# Nanobody edits at the strand edge of a peptidase S26 domain

The binder covers a strand near the target's N-terminus, a neighboring patch of largely nonpolar side chains and a short asparagine-containing loop. The target is an archaeal peptidase S26 domain-containing protein, and the binder is a nanobody (VHH). All structures and outcomes here are computed, with nothing measured in a laboratory.

Target sequence: MEKLHVTIRGTSMLPSLKDGQDIICTVYCGQEISVGQVVIFTHPFDNNITAAKRVKIVNDDKLFVEGDNPDPLSSDDSHNFGYIEISSVIAVAD

Starting nanobody: QVQLVESGGGLVQAGGSLRLSCAASGSTSGISMMGWYRQAPGKQRELVAAITADDWLIYADSVKGRFTLSRDNAKNTVYLQMNSLKPEDTAVYYCNVKIGRPYWGQGTQVTVSS

Folding the sequences together gives this model.
Amino acid sequence: MEKLHVTIRGTSMLPSLKDGQDIICTVYCGQEISVGQVVIFTHPFDNNITAAKRVKIVNDDKLFVEGDNPDPLSSDDSHNFGYIEISSVIAVAD
Amino acid sequence: QVQLVESGGGLVQAGGSLRLSCAASGSTSGISMMGWYRQAPGKQRELVAAITADDWLIYADSVKGRFTLSRDNAKNTVYLQMNSLKPEDTAVYYCNVKIGRPYWGQGTQVTVSS
């Protein structure tokens, strides 16, 4: 199992993860994803944007994801763009 | 439609350094990620380091602290500075660029002797 170091950017995962924090992830390569895990993925509408969000719902090959930050203006997540394709996931963290 | 030109591989003694470069040309708009994978004989190709379009950095645990990935946006070029090389770093190193799907370089051999 290959572990990755990913440097978090942004504030949508506060207080859990801070901007600039290094986290240990596993490369996504088809393993099962569970509710409560954090996923690193490419934004569904802009491939220039990378995001980290927490999985709230798993529905077949789609994920509903949400930032941990309670400020509703701080997270562009599935409340805005809907479910993401699981194929857009780069890495997974517990 | 995308051409990747890799350079910088070679033979080096353990503890030494090498710098790899990869320049992307052609239809390069929309690159979401650039980086390096490697494949040793009998092993699967594995991610070494990558940088996203918005500057998220990703390193394999085995190279963190020893390898440094950097990017020159004006040239669509990534560099991998490989320090404190070990025999287990011996592999073919492949440049990778993702534009919807992955594109791969031809690979450059890195050999680290003990």

Numbering is sequential along each chain and follows no antibody scheme. Residues belong to the binder unless assigned to the target. Initially, CDR2 pairs with the backbone of target His5 and Thr7, CDR1 meets target Asn47, and framework Lys64 forms a salt bridge with target Asp22. Each mutant is made from and compared with the reference, the best design so far.

## 1. Gly30Leu, Ile58Arg, Tyr59Ser

Once Gly30Leu, Ile58Arg and Tyr59Ser are introduced, binding is expected to fall sharply. In the reference, Ile58 rests on target Leu4 and Val6, while the Gly30 and Tyr59 backbones hydrogen-bond to target Asn47 and His5, respectively. The mutant has no reliable placement. Arginine's charge may suit those nonpolar neighbors poorly, but its effect is not isolated.

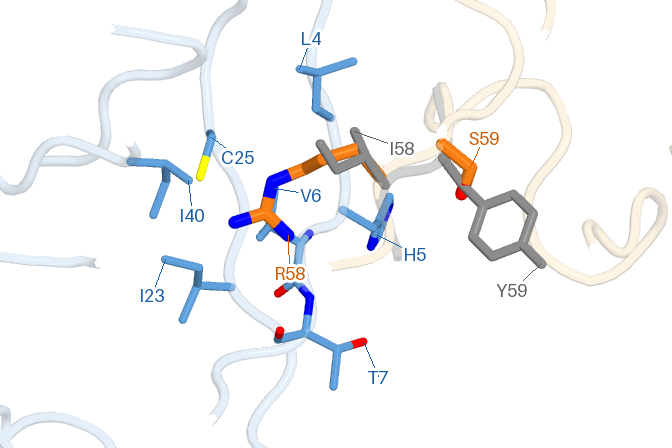
Ile58Arg and Tyr59Ser overlaid on the reference pose near target Leu4, His5 and Val6, with old side chains gray, new ones orange and target residues blue. Here and below, any dashes link polar atoms that lie close in one sampled model; only those that persist from model to model count as bonds in the text.

## 2. Gly30Ala, Ala53Thr, Leu57Ile

Gly30Ala, Ala53Thr and Leu57Ile yield a binder predicted to grip far less firmly. Ala53 originally lies against target Asn48, and Leu57 pairs with the backbone of target Thr7. The new beta-branched side chains might distort CDR2, although the mutant's position is too uncertain to tell.

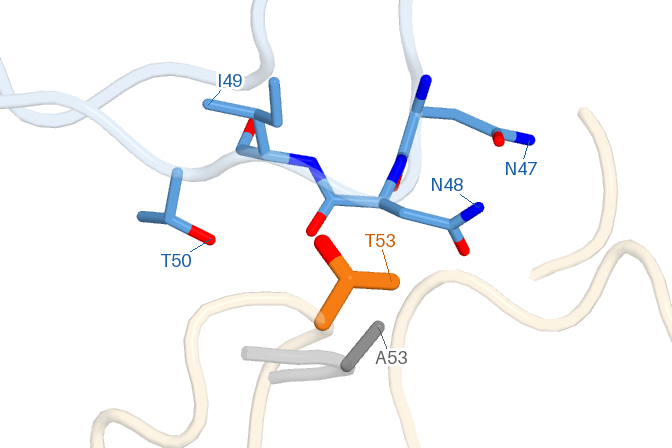
Ala53Thr overlaid on the reference pose beside target Asn47 through Thr50.

## 3. Asp54Glu, Ile58Ala, Tyr59Ser

Asp54Glu, Ile58Ala and Tyr59Ser are expected to weaken the complex greatly. Asp54 hydrogen-bonds to both the backbone and side chain of target Thr50. Glutamate may overreach these partners, and alanine would cover less of target Leu4 and Val6. No dependable arrangement emerges to test either idea.

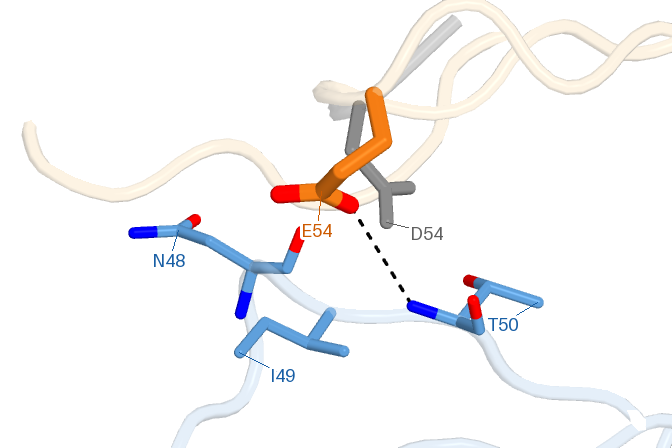
Asp54Glu with target Asn48, Ile49 and Thr50.

## 4. Trp56His

Trp56His reads as a large loss for predicted binding. Trp56 contacts target Val6, Ile8, Arg9, Ile40 and Thr50 through Ala52, whereas the mutant cannot be placed with confidence. Histidine's smaller, more polar ring probably covers this largely hydrophobic patch poorly.

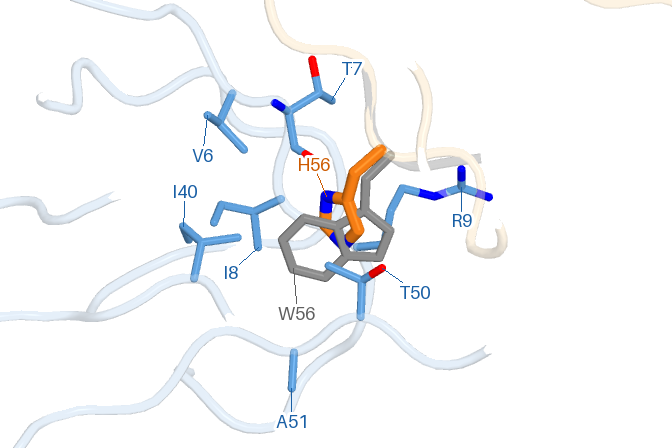
Trp56His overlaid on the reference pose among target Val6, Ile8, Ile40 and Thr50.

## 5. Asp55Ser, Leu57Met, Ile58Val

Assessed for binding, the mutant with Asp55Ser, Leu57Met and Ile58Val is predicted to hold much less strongly. Its contacts are unresolved. Asp55 only grazes target Arg9 in the reference, so altered loop shape or valine's shorter reach toward target Leu4 and Val6 could be responsible.

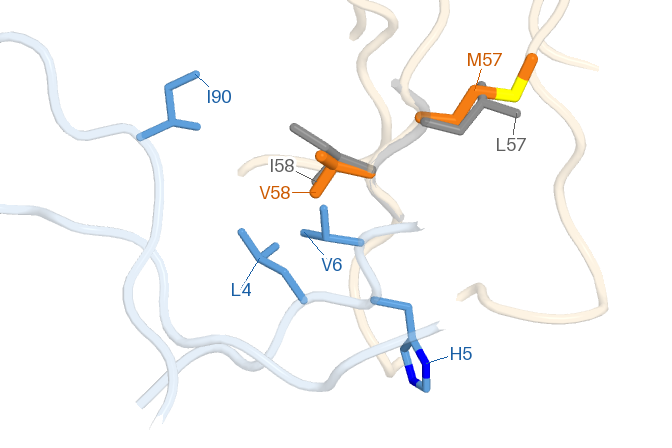
Ile58Val and Leu57Met overlaid on the reference pose near target Leu4, His5 and Val6.

## 6. Ala53His, Trp56Lys, Ile58Leu

Ala53His, Trp56Lys and Ile58Leu together seem highly unfavorable to modelled binding. No trustworthy complex results. Lysine puts a flexible, charged chain where tryptophan covers target Ile8 and Ile40, a plausible cause that cannot be separated from the other edits.

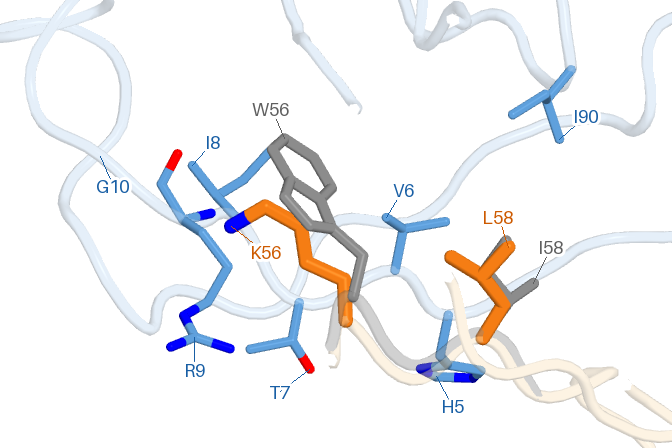
Trp56Lys and Ile58Leu overlaid on the reference pose along target His5 through Gly10.

## 7. Asp54Ser, Trp56Asn, Leu57Ser

With Asp54Ser, Trp56Asn and Leu57Ser in place, binding is expected to drop steeply. The mutant finds no well-defined position. These small polar residues probably give up both the aromatic cover of target Ile8 and Ile40 and the reach of Asp54 toward target Thr50.

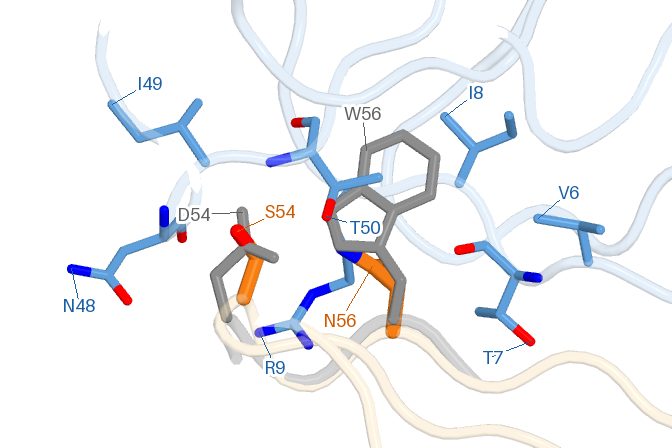
Trp56Asn and Asp54Ser overlaid on the reference pose near target Ile8, Arg9 and Thr50.

## 8. Pro102Asp

Pro102Asp yields a binder predicted to grip more firmly, and it becomes the reference. Neither residue at this CDR3 position touches the target consistently, although framework Ala60 gains contact with target Glu2. The contacts do not readily explain the gain, which may arise indirectly from changed loop flexibility or charge.

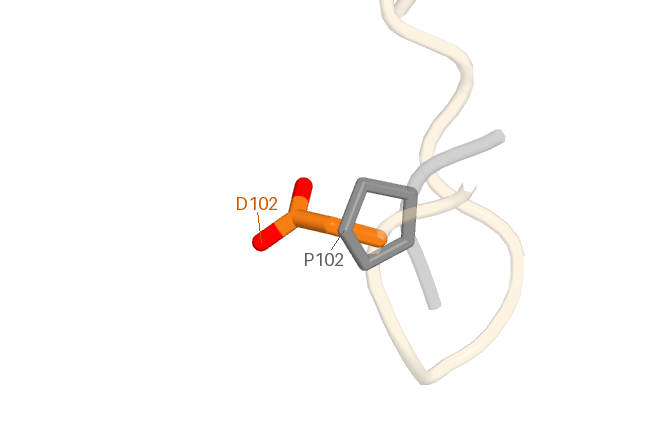
Pro102Asp, with no target residue near enough to be drawn.

## 9. Gly30Arg, Asp54Tyr, Asp55Arg

Gly30Arg, Asp54Tyr and Asp55Arg are expected to weaken the complex severely. Bulky residues replace the compact ones that bond to target Asn47 and Thr50, and an arginine arrives near target Arg9. Crowding and charge repulsion are both plausible, but the mutant's geometry is uncertain.

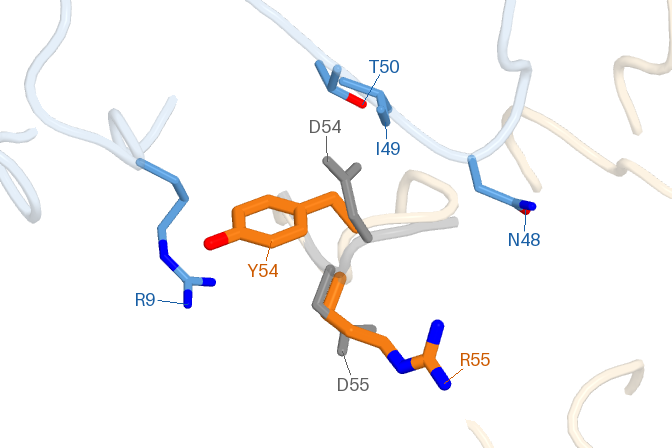
Asp54Tyr and Asp55Arg overlaid on the reference pose near target Arg9 and Asn48 through Thr50.

## 10. Gly30Ser, Leu57Tyr, Ile58Leu

Gly30Ser, Leu57Tyr and Ile58Leu amount to a gain for predicted binding, and all are carried forward. Tyr57 restores the backbone bond to target Thr7, which Leu57 only brushes in the Pro102Asp reference. Asp54 and Asp55 gain backbone hydrogen bonds to target Arg9. Meanwhile, Leu58 keeps target Val6 but releases target Leu4, and Ser30 loses the bond to target Asn47. Better seating of CDR2 along the strand may outweigh these losses.

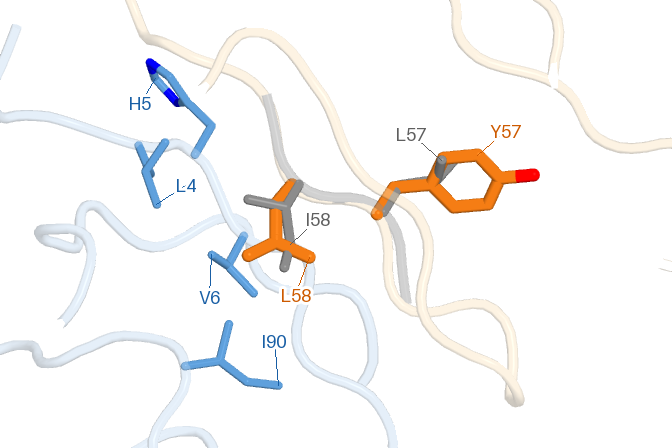
Ile58Leu and Leu57Tyr with target Leu4, His5, Val6 and Ile90.

## 11. Ser32Trp

The Ser32Trp mutant is predicted to bind about as strongly as the reference, and is not retained. In CDR1, serine touches target Asn47, while tryptophan also reaches target Thr42 and Ile90. Asp54 loses its contact with target Asn48, perhaps offsetting the added surface.

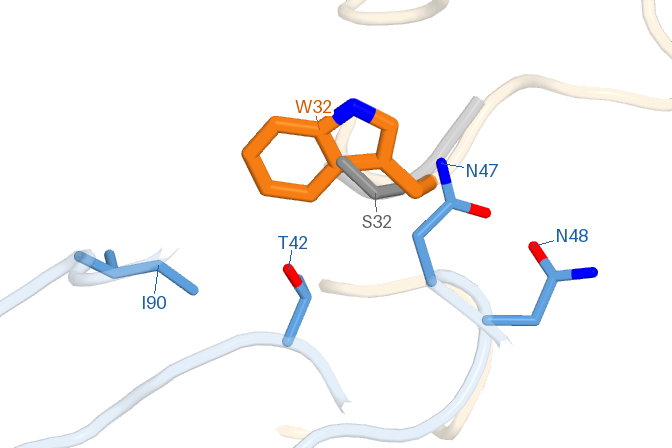
Ser32Trp with target Thr42, Asn47, Asn48 and Ile90.

## 12. Asp54Trp, Asp55Asn, Tyr59Ile

Placed in the reference, Asp54Trp, Asp55Asn and Tyr59Ile appear very unfavorable to computed binding. Trp54 retains only target Ile49, and positions 54 and 55 lose their hydrogen bonds to the target. Thr52 also loses its bond to target Thr50, although Ile59 preserves backbone pairing with target His5. The pattern suggests that a bulky ring at 54 displaces the CDR2 turn.

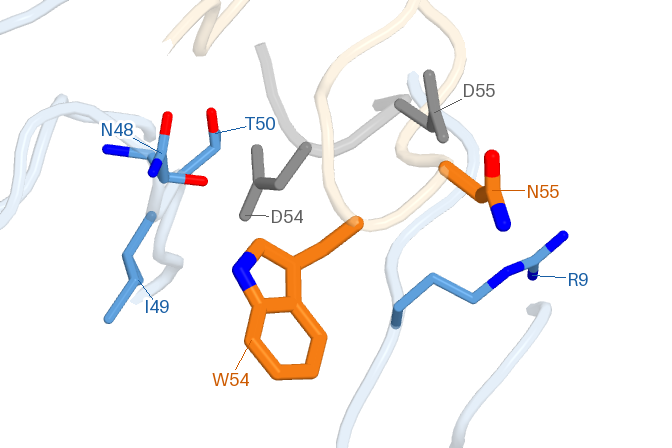
Asp54Trp and Asp55Asn with target Arg9, Ile49 and Thr50.

## 13. Asp54Asn, Asp55Asn, Leu58Gly

Once Asp54Asn, Asp55Asn and Leu58Gly are made, binding is expected to decrease greatly. The mutant has no credible placement. The amides remove negative charge near target Arg9, while glycine removes the side chain covering target Val6 and may loosen the binder's strand. Their separate contributions are unknown.

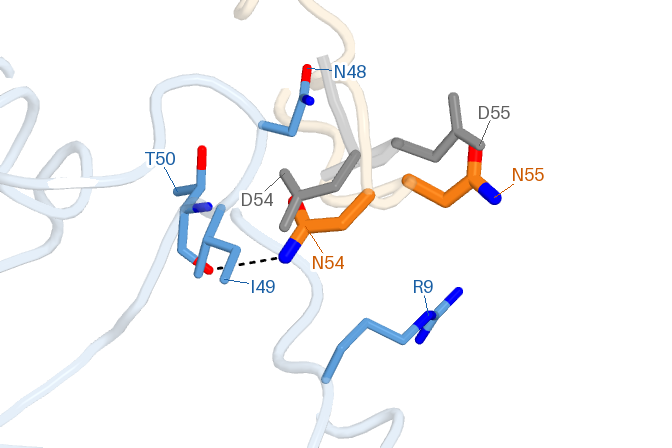
Asp54Asn and Asp55Asn with target Arg9 and Asn48 through Thr50.

## 14. Asp54Asn, Trp56Phe, Tyr57Leu

Asp54Asn, Trp56Phe and Tyr57Leu yield a binder predicted to grip more firmly, which becomes the reference. Phe56 keeps tryptophan's partners except target Val6, and Leu57 maintains backbone pairing with target Thr7. Asn54 still bonds to the backbone of target Thr50 but gives up aspartate's other hydrogen bonds. Thr52 loses its bond to target Thr50, and Met33 leaves target Ile90. These losses do not explain the gain, though the compact phenyl ring may fit more comfortably.

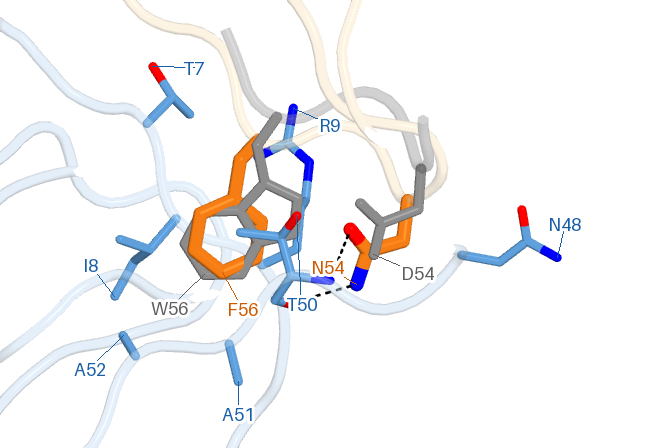
Trp56Phe and Asp54Asn with target Ile8, Arg9 and Thr50 through Ala52.

## 15. Ser29Leu, Phe56Glu, Tyr59Gln

Ser29Leu, Phe56Glu and Tyr59Gln are expected to weaken the complex drastically. The new contacts cannot be assigned. Ser29 only skims target Asn48 and Tyr59 bonds through its backbone, so the likeliest cause is a carboxylate replacing the ring against target Ile8 and Ile40.

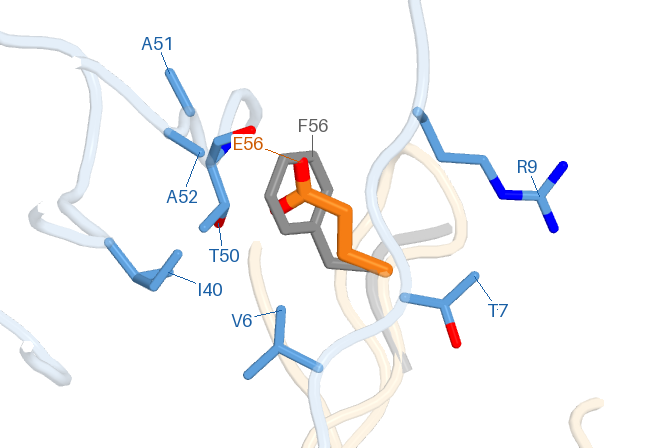
Phe56Glu with target Val6, Arg9, Ile40 and Thr50.

## 16. Thr52Ser

Thr52Ser is essentially a non-event for predicted binding, and threonine stays. Both residues lie against target Thr50, suggesting that threonine's methyl group contributes little at this CDR2 position.

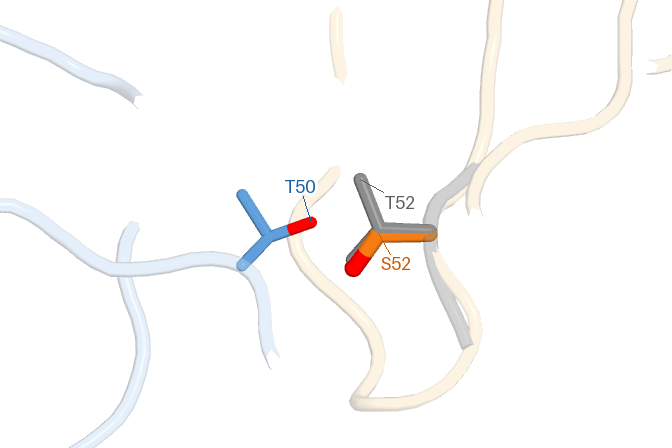
Thr52Ser beside target Thr50.

## 17. Thr52Arg

Assessed against the reference, Thr52Arg is predicted to bind far less strongly. The contact with target Thr50 gives way to an ill-defined complex. Since serine is tolerated, this site probably lacks room for a long, charged side chain.

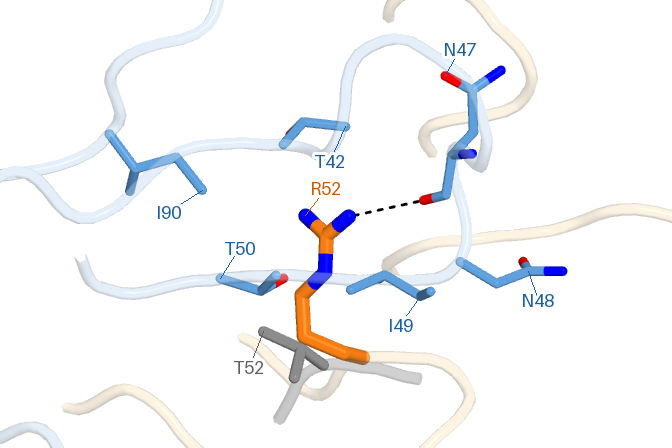
Thr52Arg with target Thr42, Asn47 through Thr50, and Ile90.

## 18. Phe56Leu

Phe56Leu seems strongly unfavorable to modelled binding. Leucine touches only target Val6, abandoning target Ile8, Arg9, Ile40 and Thr50 through Ala52, and Asn54 no longer rests against target Thr50. Hydrophobicity alone appears insufficient, and the patch probably needs a broad, flat ring.

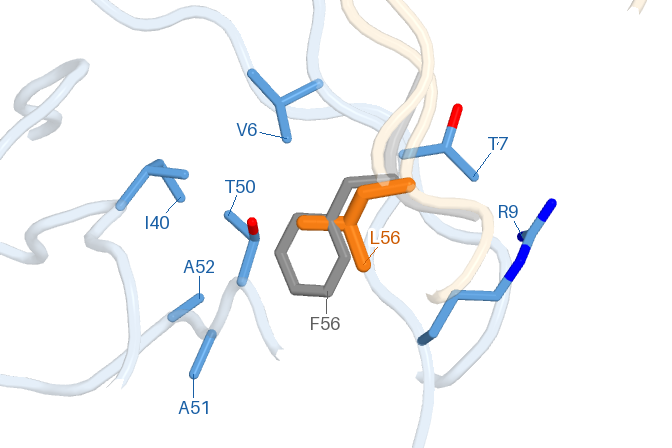
Phe56Leu with target Val6, Ile40 and Thr50 through Ala52.

## 19. Ser30Asn, Asn54Asp, Phe56Trp

With Ser30Asn, Asn54Asp and Phe56Trp introduced, binding is expected to decrease, and the reference stands. Asn30 bonds through its backbone to target Asn47, and Asp54 and Thr52 regain hydrogen bonds to target Thr50. Trp56 adds target Val6 and Met13 and bonds to the backbone of target Arg9, while Asp55 loses its own bond to that residue. The larger ring may shift the turn, but the richer contacts do not account for the decline.

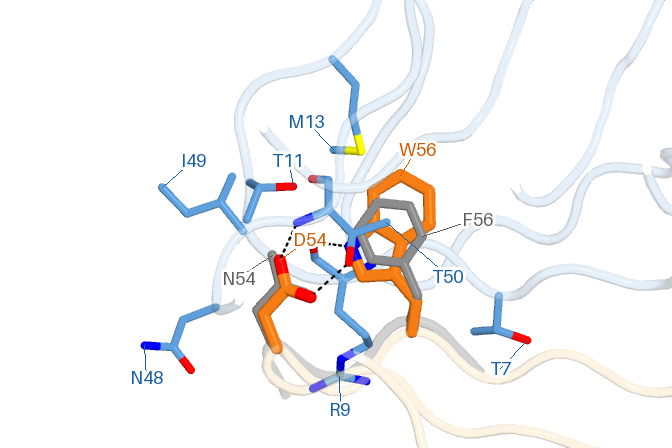
Phe56Trp and Asn54Asp with target Arg9, Met13, Asn48 and Thr50.

## The final design and the target's preferences

The best design is mutant 14, which is predicted to bind far better than the start and has a confidently modelled interface. It carries Gly30Ser, Asp54Asn, Trp56Phe, Ile58Leu and Pro102Asp, with position 57 returned to leucine.

Final nanobody: QVQLVESGGGLVQAGGSLRLSCAASGSTSSISMMGWYRQAPGKQRELVAAITANDFLLYADSVKGRFTLSRDNAKNTVYLQMNSLKPEDTAVYYCNVKIGRDYWGQGTQVTVSS

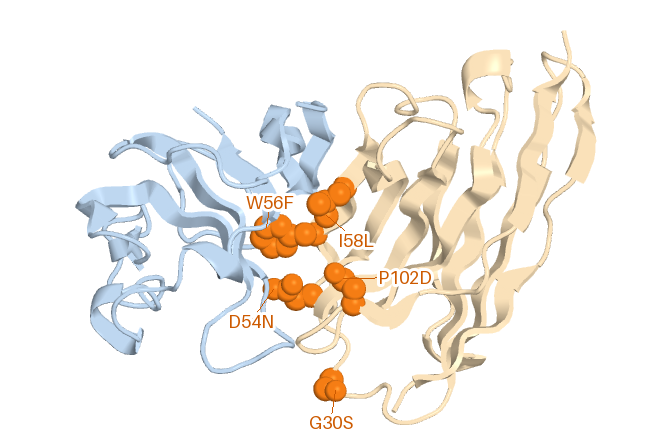
The whole final complex, with the target pale blue, the binder pale orange and side chains that differ from the start as orange spheres.

The predictions favor an interface carried by CDR2, centered on a large hydrophobic aromatic residue at 56 against target Ile8, Ile40 and Thr50 through Ala52. Phenylalanine and tryptophan both serve. Phe56 with Asn54 fares better than Trp56 with Asp54, although neither edit is tested alone. Around this ring, the favored designs have threonine or serine at 52, asparagine or aspartate at 54 to bond with target Thr50, and Asp55 beside target Arg9.

Along the strand, the predictions favor backbone pairing of positions 57, 59 and 61 with target Thr7, His5 and Lys3, with leucine or isoleucine at 58 covering target Val6. Position 57 accepts leucine or tyrosine. Asp102 helps from outside the interface, whereas extra contact at 32 brings no clear benefit.

The clearest things to avoid are histidine or leucine at 56 and arginine at 52. Charged residues at 56, bulky ones at 54, small or charged ones at 58, and replacements of Ala53, Asp55 or Tyr59 are also disfavored, though only on the evidence of combined edits.